The target is a VOC family protein from Actinomycetes.

Target sequence: MTRGLHHIGYWVDNLDAAMAQASELLGVGPFTVLEHIDLGDFRFHGESSGDVSGDLNGDVPGEPATLEHTAAFAAWGPVLLELNVVHRIDPPELRAALGVAPGRVSHVAWTTDDLTAENAHMAAAGCPLLTTSVGGAVANWYGGGPLFGHPIEVHQPPEGVRRFWQSLFDAAP

Starting nanobody, numbered sequentially along the chain: EVQLVESGGGLVQTGDSLRLSCAASGSDIGDFRVAWFRQAPGKQRELVARVNIDGATDYADFAKVRFTISRDTAKQTVYLQMSSLRPEDTAVYYCAVQEYIFTYWGQGTQVTVSS

Modelled complex:
């Protein structure tokens, strides 16, 4: 089964400037801005210590974390472009794990109807779970594994989010 | 669909207390995460406090001791009780309802704290 690319995200330091630059360079737009995206019960699952024993099986629920950010979305042909500015991020290890820096790819993303099954797939592929988000954005972030130098995001989007995604494609010229 | 109207802002002095109210209509706020944000001149809008659907609360560091968020689902109203106000608390305060990835904003109410 092919996992279709849904969107590509970038970290930016100035959202208005980035939207203007993307429109000029790529011809994308209009953008829709989601200010202070709600991640719900957001947890960081990264290793914060040098535990080399390997006894941890990944059943630990993760530590409460913060990624307060604003995103701008626009259709980019058959996929979406997402531009992200970070307002607050805790713990500092999360910033490093996500590779937050202006101009870098923040993630590539696809959707699933079964995030539990996707967790098993990602683990088998060597893409460690980084974050979970429940009750807001229903999505997990994973390390890029051997292929990507940036995270992978997998959404199990509620119907309202699916309609939002479709509205972005419908708005494209 | 959701409409949010903030009230209770005004000019107060350092050390004063103030209670902000947010009247919600068009949806049951018990089904959503609700929050107060603020925006000081020249700054980005920032989270002050949030109430989750289950009633659990989340506060910004500057708010943890001095501010209390609550909601009254029978009255469809969200409150922010602010105590020991300081000049750096001067901002427009926004009520927000958060559903999935979306945040819906009220028009805001001005709080000004004089020294």
């Amino acid at each position: 089964m092919t996992r279709g690319l849904h969107h590509i995200g970038y970290w930016v330091d100035n959202l208005d400037a980035a939207m203007a630059q993307a429109s000029e360079l790529l011809g994308v737009g209009p953008f829709t801005v989601l200010e202070h995206i709600d991640l719900g019960d957001f947890r960081f699952h990264g290793e914060s210590s040098g535990d080399v024993s390997g006894d941890l099986n990944g059943d630990v629920p993760g530590e409460p974390a913060t990624l307060e950010h604003t995103a701008a979305f626009a259709a980019w042909g058959p996929v979406l472009l997402e531009l992200n500015v970070v307002h607050r991020i805790d713990p500092p290890e999360l910033r490093a794990a996500l590779g937050v820096a202006p101009g870098r790819v923040s993630h590539v993303a696809w959707t699933t109807d079964d995030l539990t099954a996707e967790n098993a797939h990602m683990a088998a592929a060597g893409c460690p779970l980084l974050t979970t988000s429940v009750g807001g954005a229903v999505a997990n972030w994973y390390g890029g594994g051997p292929l990507f130098g940036h995270p992978i995001e997998v959404h199990q989007p509620p119907e309202g989010v699916r309609r939002f995604w479709q509205s972005l494609f419908d708005a494209a010229p | 669909e959701v409409q949010l109207v903030e009230s209770g802002g005004g000019l107060v002095q350092t050390g004063d207390s103030l209670r902000l109210s947010c009247a919600a209509s068009g949806s049951d706020i018990g089904d959503f995460r609700v929050a107060w944000f603020r925006q000081a001149p020249g700054k980005q809008r920032e989270l002050v406090a949030r109430v989750n659907i289950d009633g659990a609360t989340d506060y910004a560091d500057f708010a943890k001791v001095r501010f209390t968020i609550s909601r009254d689902t029978a009255k469809q109203t969200v409150y922010l009780q602010m105590s020991s106000l300081r000049p750096e608390d001067t901002a427009v305060y926004y009520c927000a309802v958060q559903e999935y990835i979306f945040t819906y904003w009220g028009q805001g109410t001005q709080v000004t704290v004089s020294s």

All structures and binding outcomes described here are computational estimates, and none has been measured.

The first variant put isoleucine in place of Tyr100 and alanine in place of Ile101, both in the nanobody's CDR3. Tyr100 had rested on the target's Pro158 and Val161, and Ile101 on Leu34, Ile37, Ala137, Val161 and Phe164. The target was predicted to associate far less readily with this variant than with the starting design. No reliable pose emerged. Lost hydrophobic packing at position 101 may have been responsible, although the mutations were not separated.

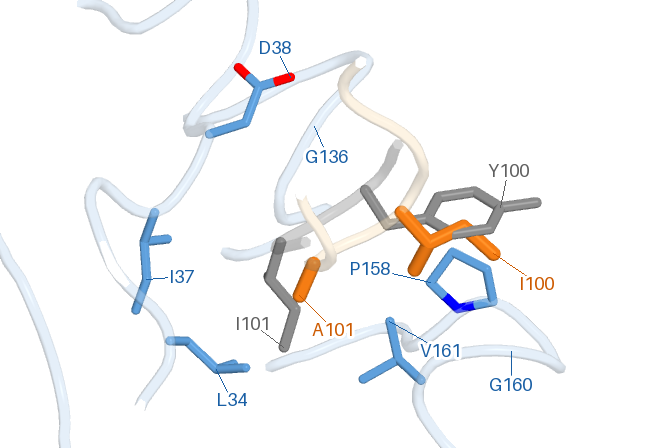
Isoleucine 100 and alanine 101, overlaid on the earlier pose near target Leu34, Ile37 and Val161, with old side chains gray, new ones orange and target residues blue. Here and below, any dashes link polar atoms that lie close in one sampled model; only those that persist from model to model count as bonds in the text.

Histidine in place of Arg33 altered a CDR1 residue that lay against the target's Asp38 and formed a salt bridge with it. Predicted binding resembled that of the starting design, which was retained. Histidine kept the packing without the salt bridge, suggesting that the charge pair contributed little at this stage.

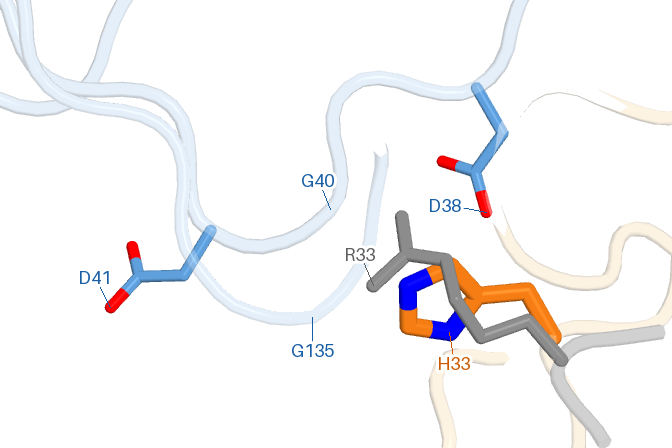
Histidine in place of Arg33, near target Asp38 and Gly40.

Serine in place of Tyr100 removed the ring that touched the target's Pro158 and Val161. Owing to this mutation, the modelled complex strengthened greatly, and the variant became the working design. Serine sat against the target's Gly136 and hydrogen-bonded to its backbone. A small polar residue probably fitted beside this loop more easily than a bulky ring.

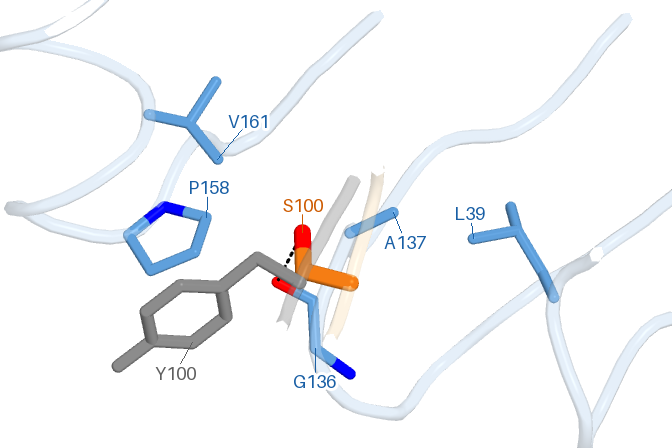
Serine in place of Tyr100, near target Gly136, Pro158 and Val161.

Next came lysine in place of Thr103, a CDR3 residue hydrogen-bonded to the backbone of the target's Glu35 and His36. This variant was expected to associate less readily than the working design and was set aside. Lysine bonded to and packed against His36, but the Glu35 bond disappeared. The nanobody's Gln98, Ile101 and Trp105 also lost contacts with target residues 35 to 37, so the long side chain may have disturbed the fit along that stretch.

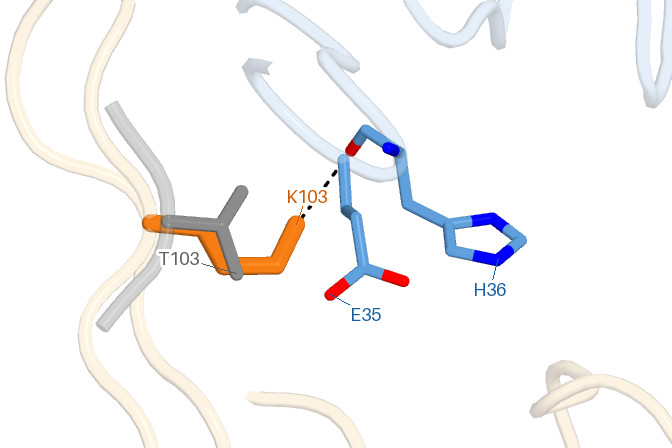
Lysine in place of Thr103, beside target Glu35 and His36.

Valine in place of Ser100 was combined with isoleucine in place of Phe102. The serine had bonded to the target's Gly136, while the neighboring CDR3 phenylalanine lay on Leu34 and Phe164. Predicted binding trailed far behind that of the working design, and the pose was uncertain. Valine lacks a hydroxyl and isoleucine a broad aromatic face, and either loss could have mattered.

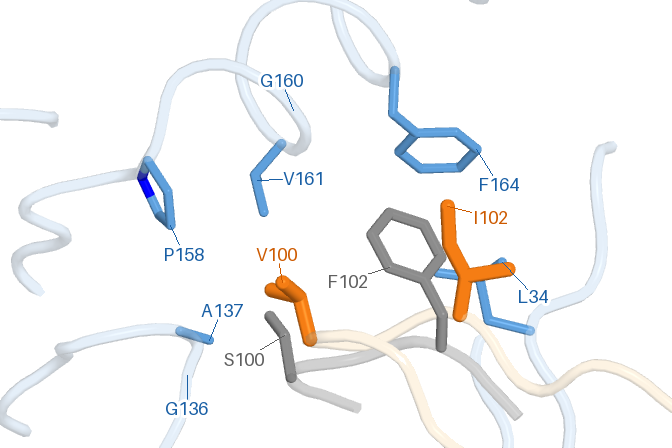
Valine 100 and isoleucine 102, near target Leu34, Gly136 and Phe164.

Alanine in place of Arg50 shortened a CDR2 side chain that paired with the target's Asp38 but also approached the like-charged Arg88. With this mutation the complex was predicted to strengthen, and it was carried forward. Alanine made no lasting contact. Relief of repulsion may have outweighed the lost salt bridge, though the explanation is incomplete: the nanobody's Arg33 now lay near Arg88, and its Asp58 near Asp38. Arg33 also lost its contacts with the target's Gly40 and the Asp38 backbone.

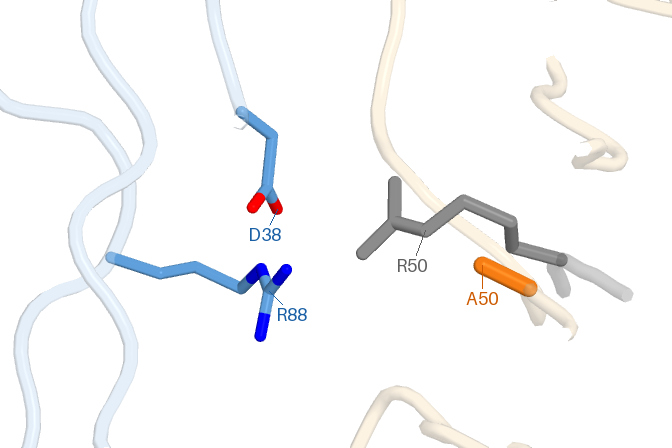
Alanine in place of Arg50, near target Asp38 and Arg88.

Isoleucine in place of Arg33 was then paired with lysine in place of Thr103. The arginine had formed a salt bridge with the target's Asp38, and the threonine a hydrogen bond to the Glu35 backbone. Association was predicted to be far poorer than for the working design. No dependable pose was found, and with both polar anchors changed, neither could be singled out.

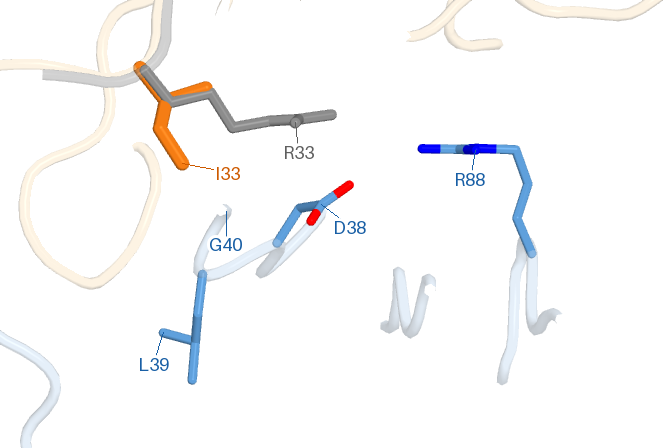
Isoleucine in place of Arg33, overlaid on the earlier pose near target Asp38 and Arg88.

Another variant joined leucine in place of Asn52, a CDR2 residue touching the target's Gly40, with lysine in place of Thr103, the partner of the Glu35 backbone. Its computed binding fell far short of the working design's. The complex could not be modelled with confidence, leaving the leucine's own effect unknown.

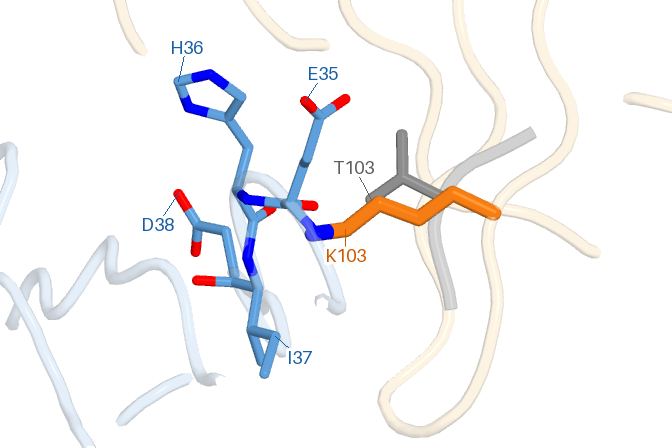
Lysine in place of Thr103, overlaid on the earlier pose beside target Glu35 and His36.

Valine in place of Asp58 removed a CDR2 charge that lay near the target's Asp38 and formed a salt bridge with Arg88. As a result, the modelled complex weakened sharply, and the aspartate stayed. Valine only grazed Arg88, while the nanobody's Ser100 gained contact with the target's Ala137. The salt bridge was apparently worth more than the nearby repulsion cost.

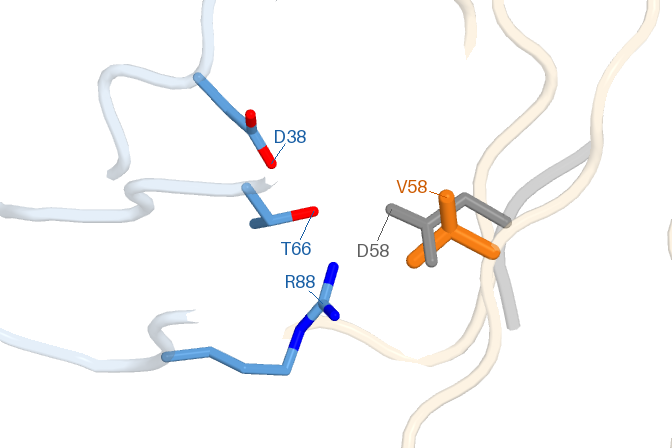
Valine in place of Asp58, near target Asp38, Thr66 and Arg88.

Isoleucine in place of Arg33 and leucine in place of Asn52 were tried together, replacing the residues that met the target's Asp38 and Gly40. The target was expected to associate far less readily with this variant than with the working design. No trustworthy pose resulted. Hydrophobic side chains may have been ill suited to this acidic loop, but their separate effects were unresolved.

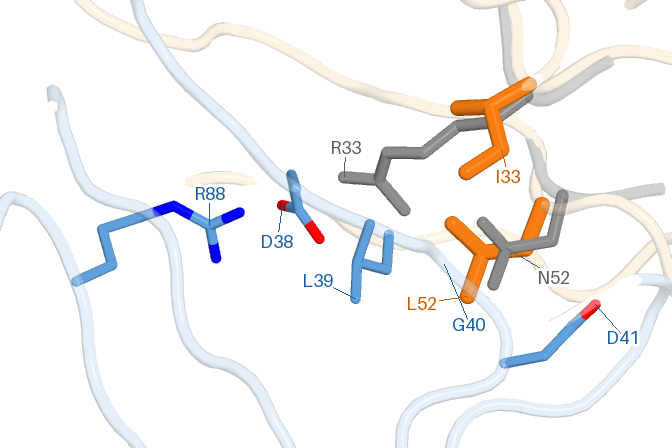
Isoleucine 33 and leucine 52, overlaid on the earlier pose near target Asp38, Gly40 and Asp41.

Lysine in place of Thr103 returned on its own, now alongside Ala50, replacing the residue bonded to the target's Glu35 backbone. Predicted binding lagged far behind that of the working design, with no convincing pose. The short threonine seemed to fit this site as lysine could not, and this mutation alone could have accounted for the decline of both double variants containing it.

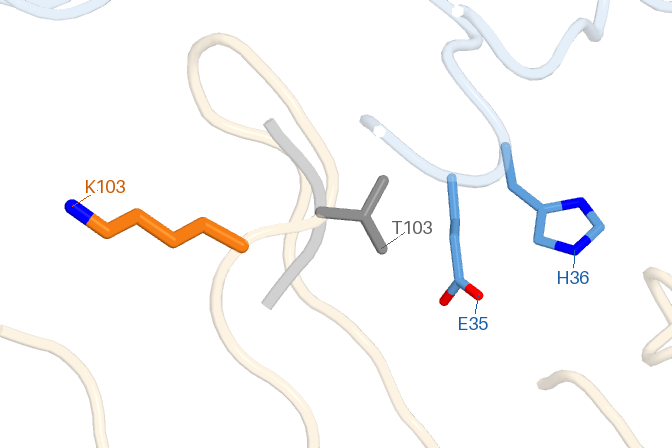
Lysine in place of Thr103, overlaid on the earlier pose near target Glu35 and His36.

Asparagine in place of Val34, in CDR1, accompanied serine in place of Asp54, in CDR2. Neither original residue had touched the target consistently. Owing to the pair, the complex was predicted to strengthen, and both entered the working design. Asn34 remained out of contact, whereas Ser54 hydrogen-bonded to the target's Asp41 through backbone and side chain. The nanobody's Asn52 also reached Asp41, and its Ile53 met Gly135. Removing a negative charge plausibly let CDR2 approach the acidic loop, although a contribution from Asn34 could not be excluded.

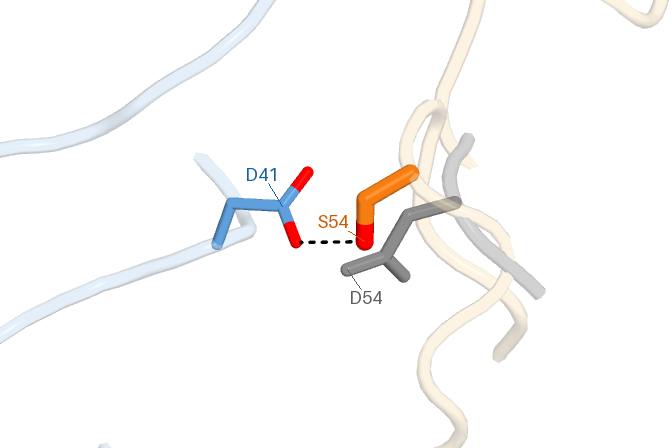
Serine in place of Asp54, beside target Asp41.

Leucine in place of Asn52 was then tested alone, at a position now resting on the target's Gly40 and Asp41. This variant was computed to associate far less readily than the working design and was dropped. Leucine scarcely reached Asp41, and the nanobody's Ser54 lost a hydrogen bond to it. An added bond from Thr103 to the target's His36 backbone did not compensate. The polar asparagine probably helped seat CDR2 against the loop.

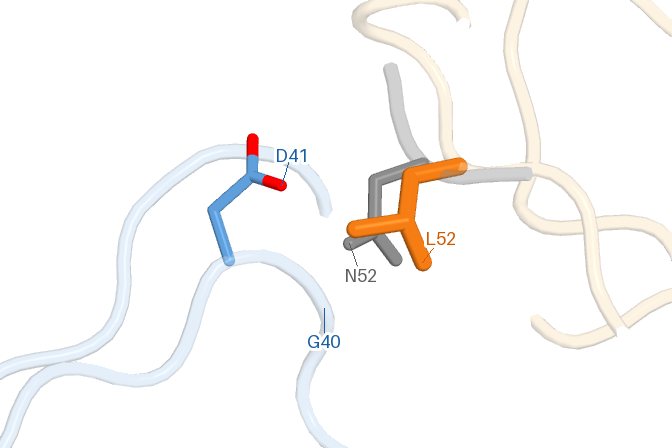
Leucine in place of Asn52, near target Gly40 and Asp41.

Lysine in place of Arg33 conserved the charge that paired with the target's Asp38 and lay near Arg88. Predicted binding trailed that of the working design by a wide margin. The salt bridge survived, and CDR3 gained contacts with the target's Gly136 and His36, but the nanobody's Asn52 left Gly40 and Asp41, and Ser54 lost its backbone bond. Arginine's shape may have supported these CDR2 contacts, which were absent from the starting design that tolerated histidine.

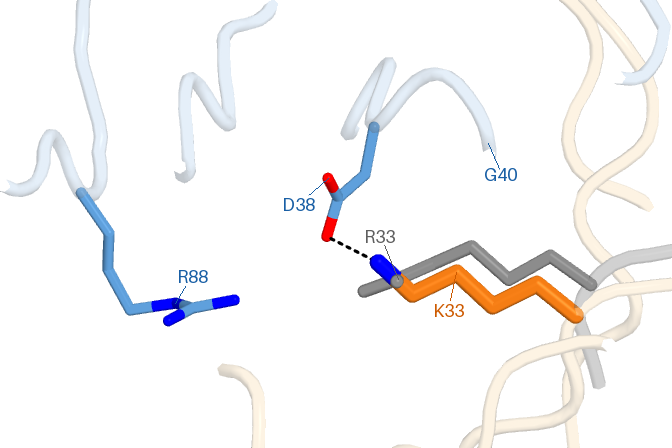
Lysine in place of Arg33, near target Asp38, Gly40 and Arg88.

Tyrosine in place of Phe102 added a hydroxyl to a ring nestled against the target's Leu34, Gly160, Val161 and Phe164. With this mutation the modelled complex weakened greatly, so phenylalanine was kept. No firm pose was obtained, but the nonpolar patch may have offered neither room nor a partner for the hydroxyl.

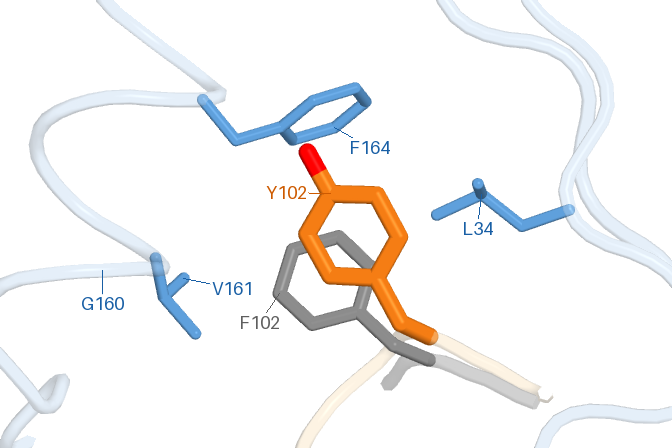
Tyrosine in place of Phe102, near target Leu34, Gly160, Val161 and Phe164.

Asparagine in place of Asp58 was combined with proline in place of Ser100. The aspartate had paired with the target's Arg88, while the serine by now only brushed Asp38, Leu39, Gly136, Pro158 and Val161. This variant was predicted to associate far less readily than the working design and gave no reliable pose. Loss of the charge, a constrained CDR3 backbone, or both could have been the cause.

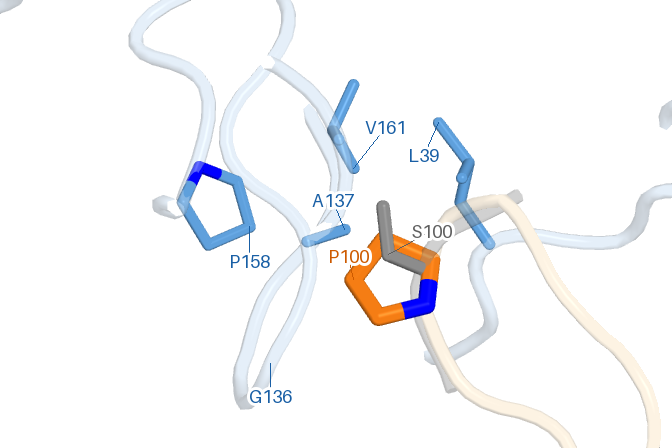
Proline in place of Ser100, overlaid on the earlier pose near target Gly136, Pro158 and Val161.

The best design overall carried asparagine in place of Val34, alanine in place of Arg50, serine in place of Asp54 and serine in place of Tyr100. Its interface was modelled with confidence, and its predicted binding far surpassed that of the starting nanobody.

Final sequence: EVQLVESGGGLVQTGDSLRLSCAASGSDIGDFRNAWFRQAPGKQRELVAAVNISGATDYADFAKVRFTISRDTAKQTVYLQMSSLRPEDTAVYYCAVQESIFTYWGQGTQVTVSS

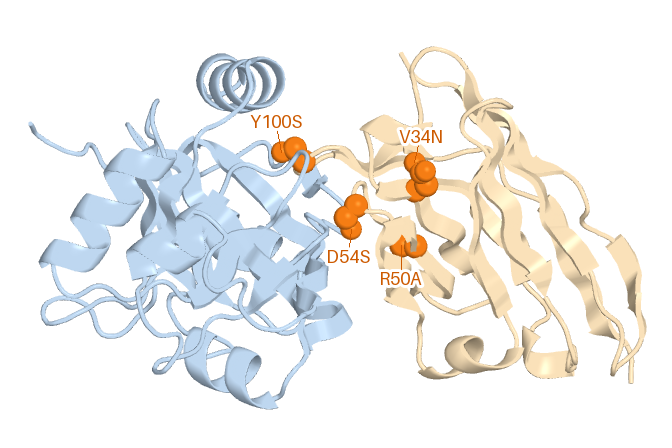
The whole final complex, with the target pale blue, the nanobody pale orange and the side chains that differ from the start as orange spheres.

For this target, the predictions favored hydrophobic side chains, the nanobody's Ile101 and Phe102, on the patch around the target's Leu34, Val161 and Phe164, with a small serine beside them at position 100. The target's Glu35 and His36 were met by backbone hydrogen bonds from Thr103 and Gln98, with Phe37 and Trp105 packed against His36. Its acidic loop from Asp38 to Asp41 suited arginine at nanobody position 33 and neutral polar residues at 52 and 54, while its Arg88 was best faced by aspartate at 58 and alanine at 50. The predictions disfavored a ring hydroxyl at 102, lysine at 33 or 103, and hydrophobic replacements at 52 or 58, and they favored giving up the large Tyr100 and Arg50 even though both had touched the target.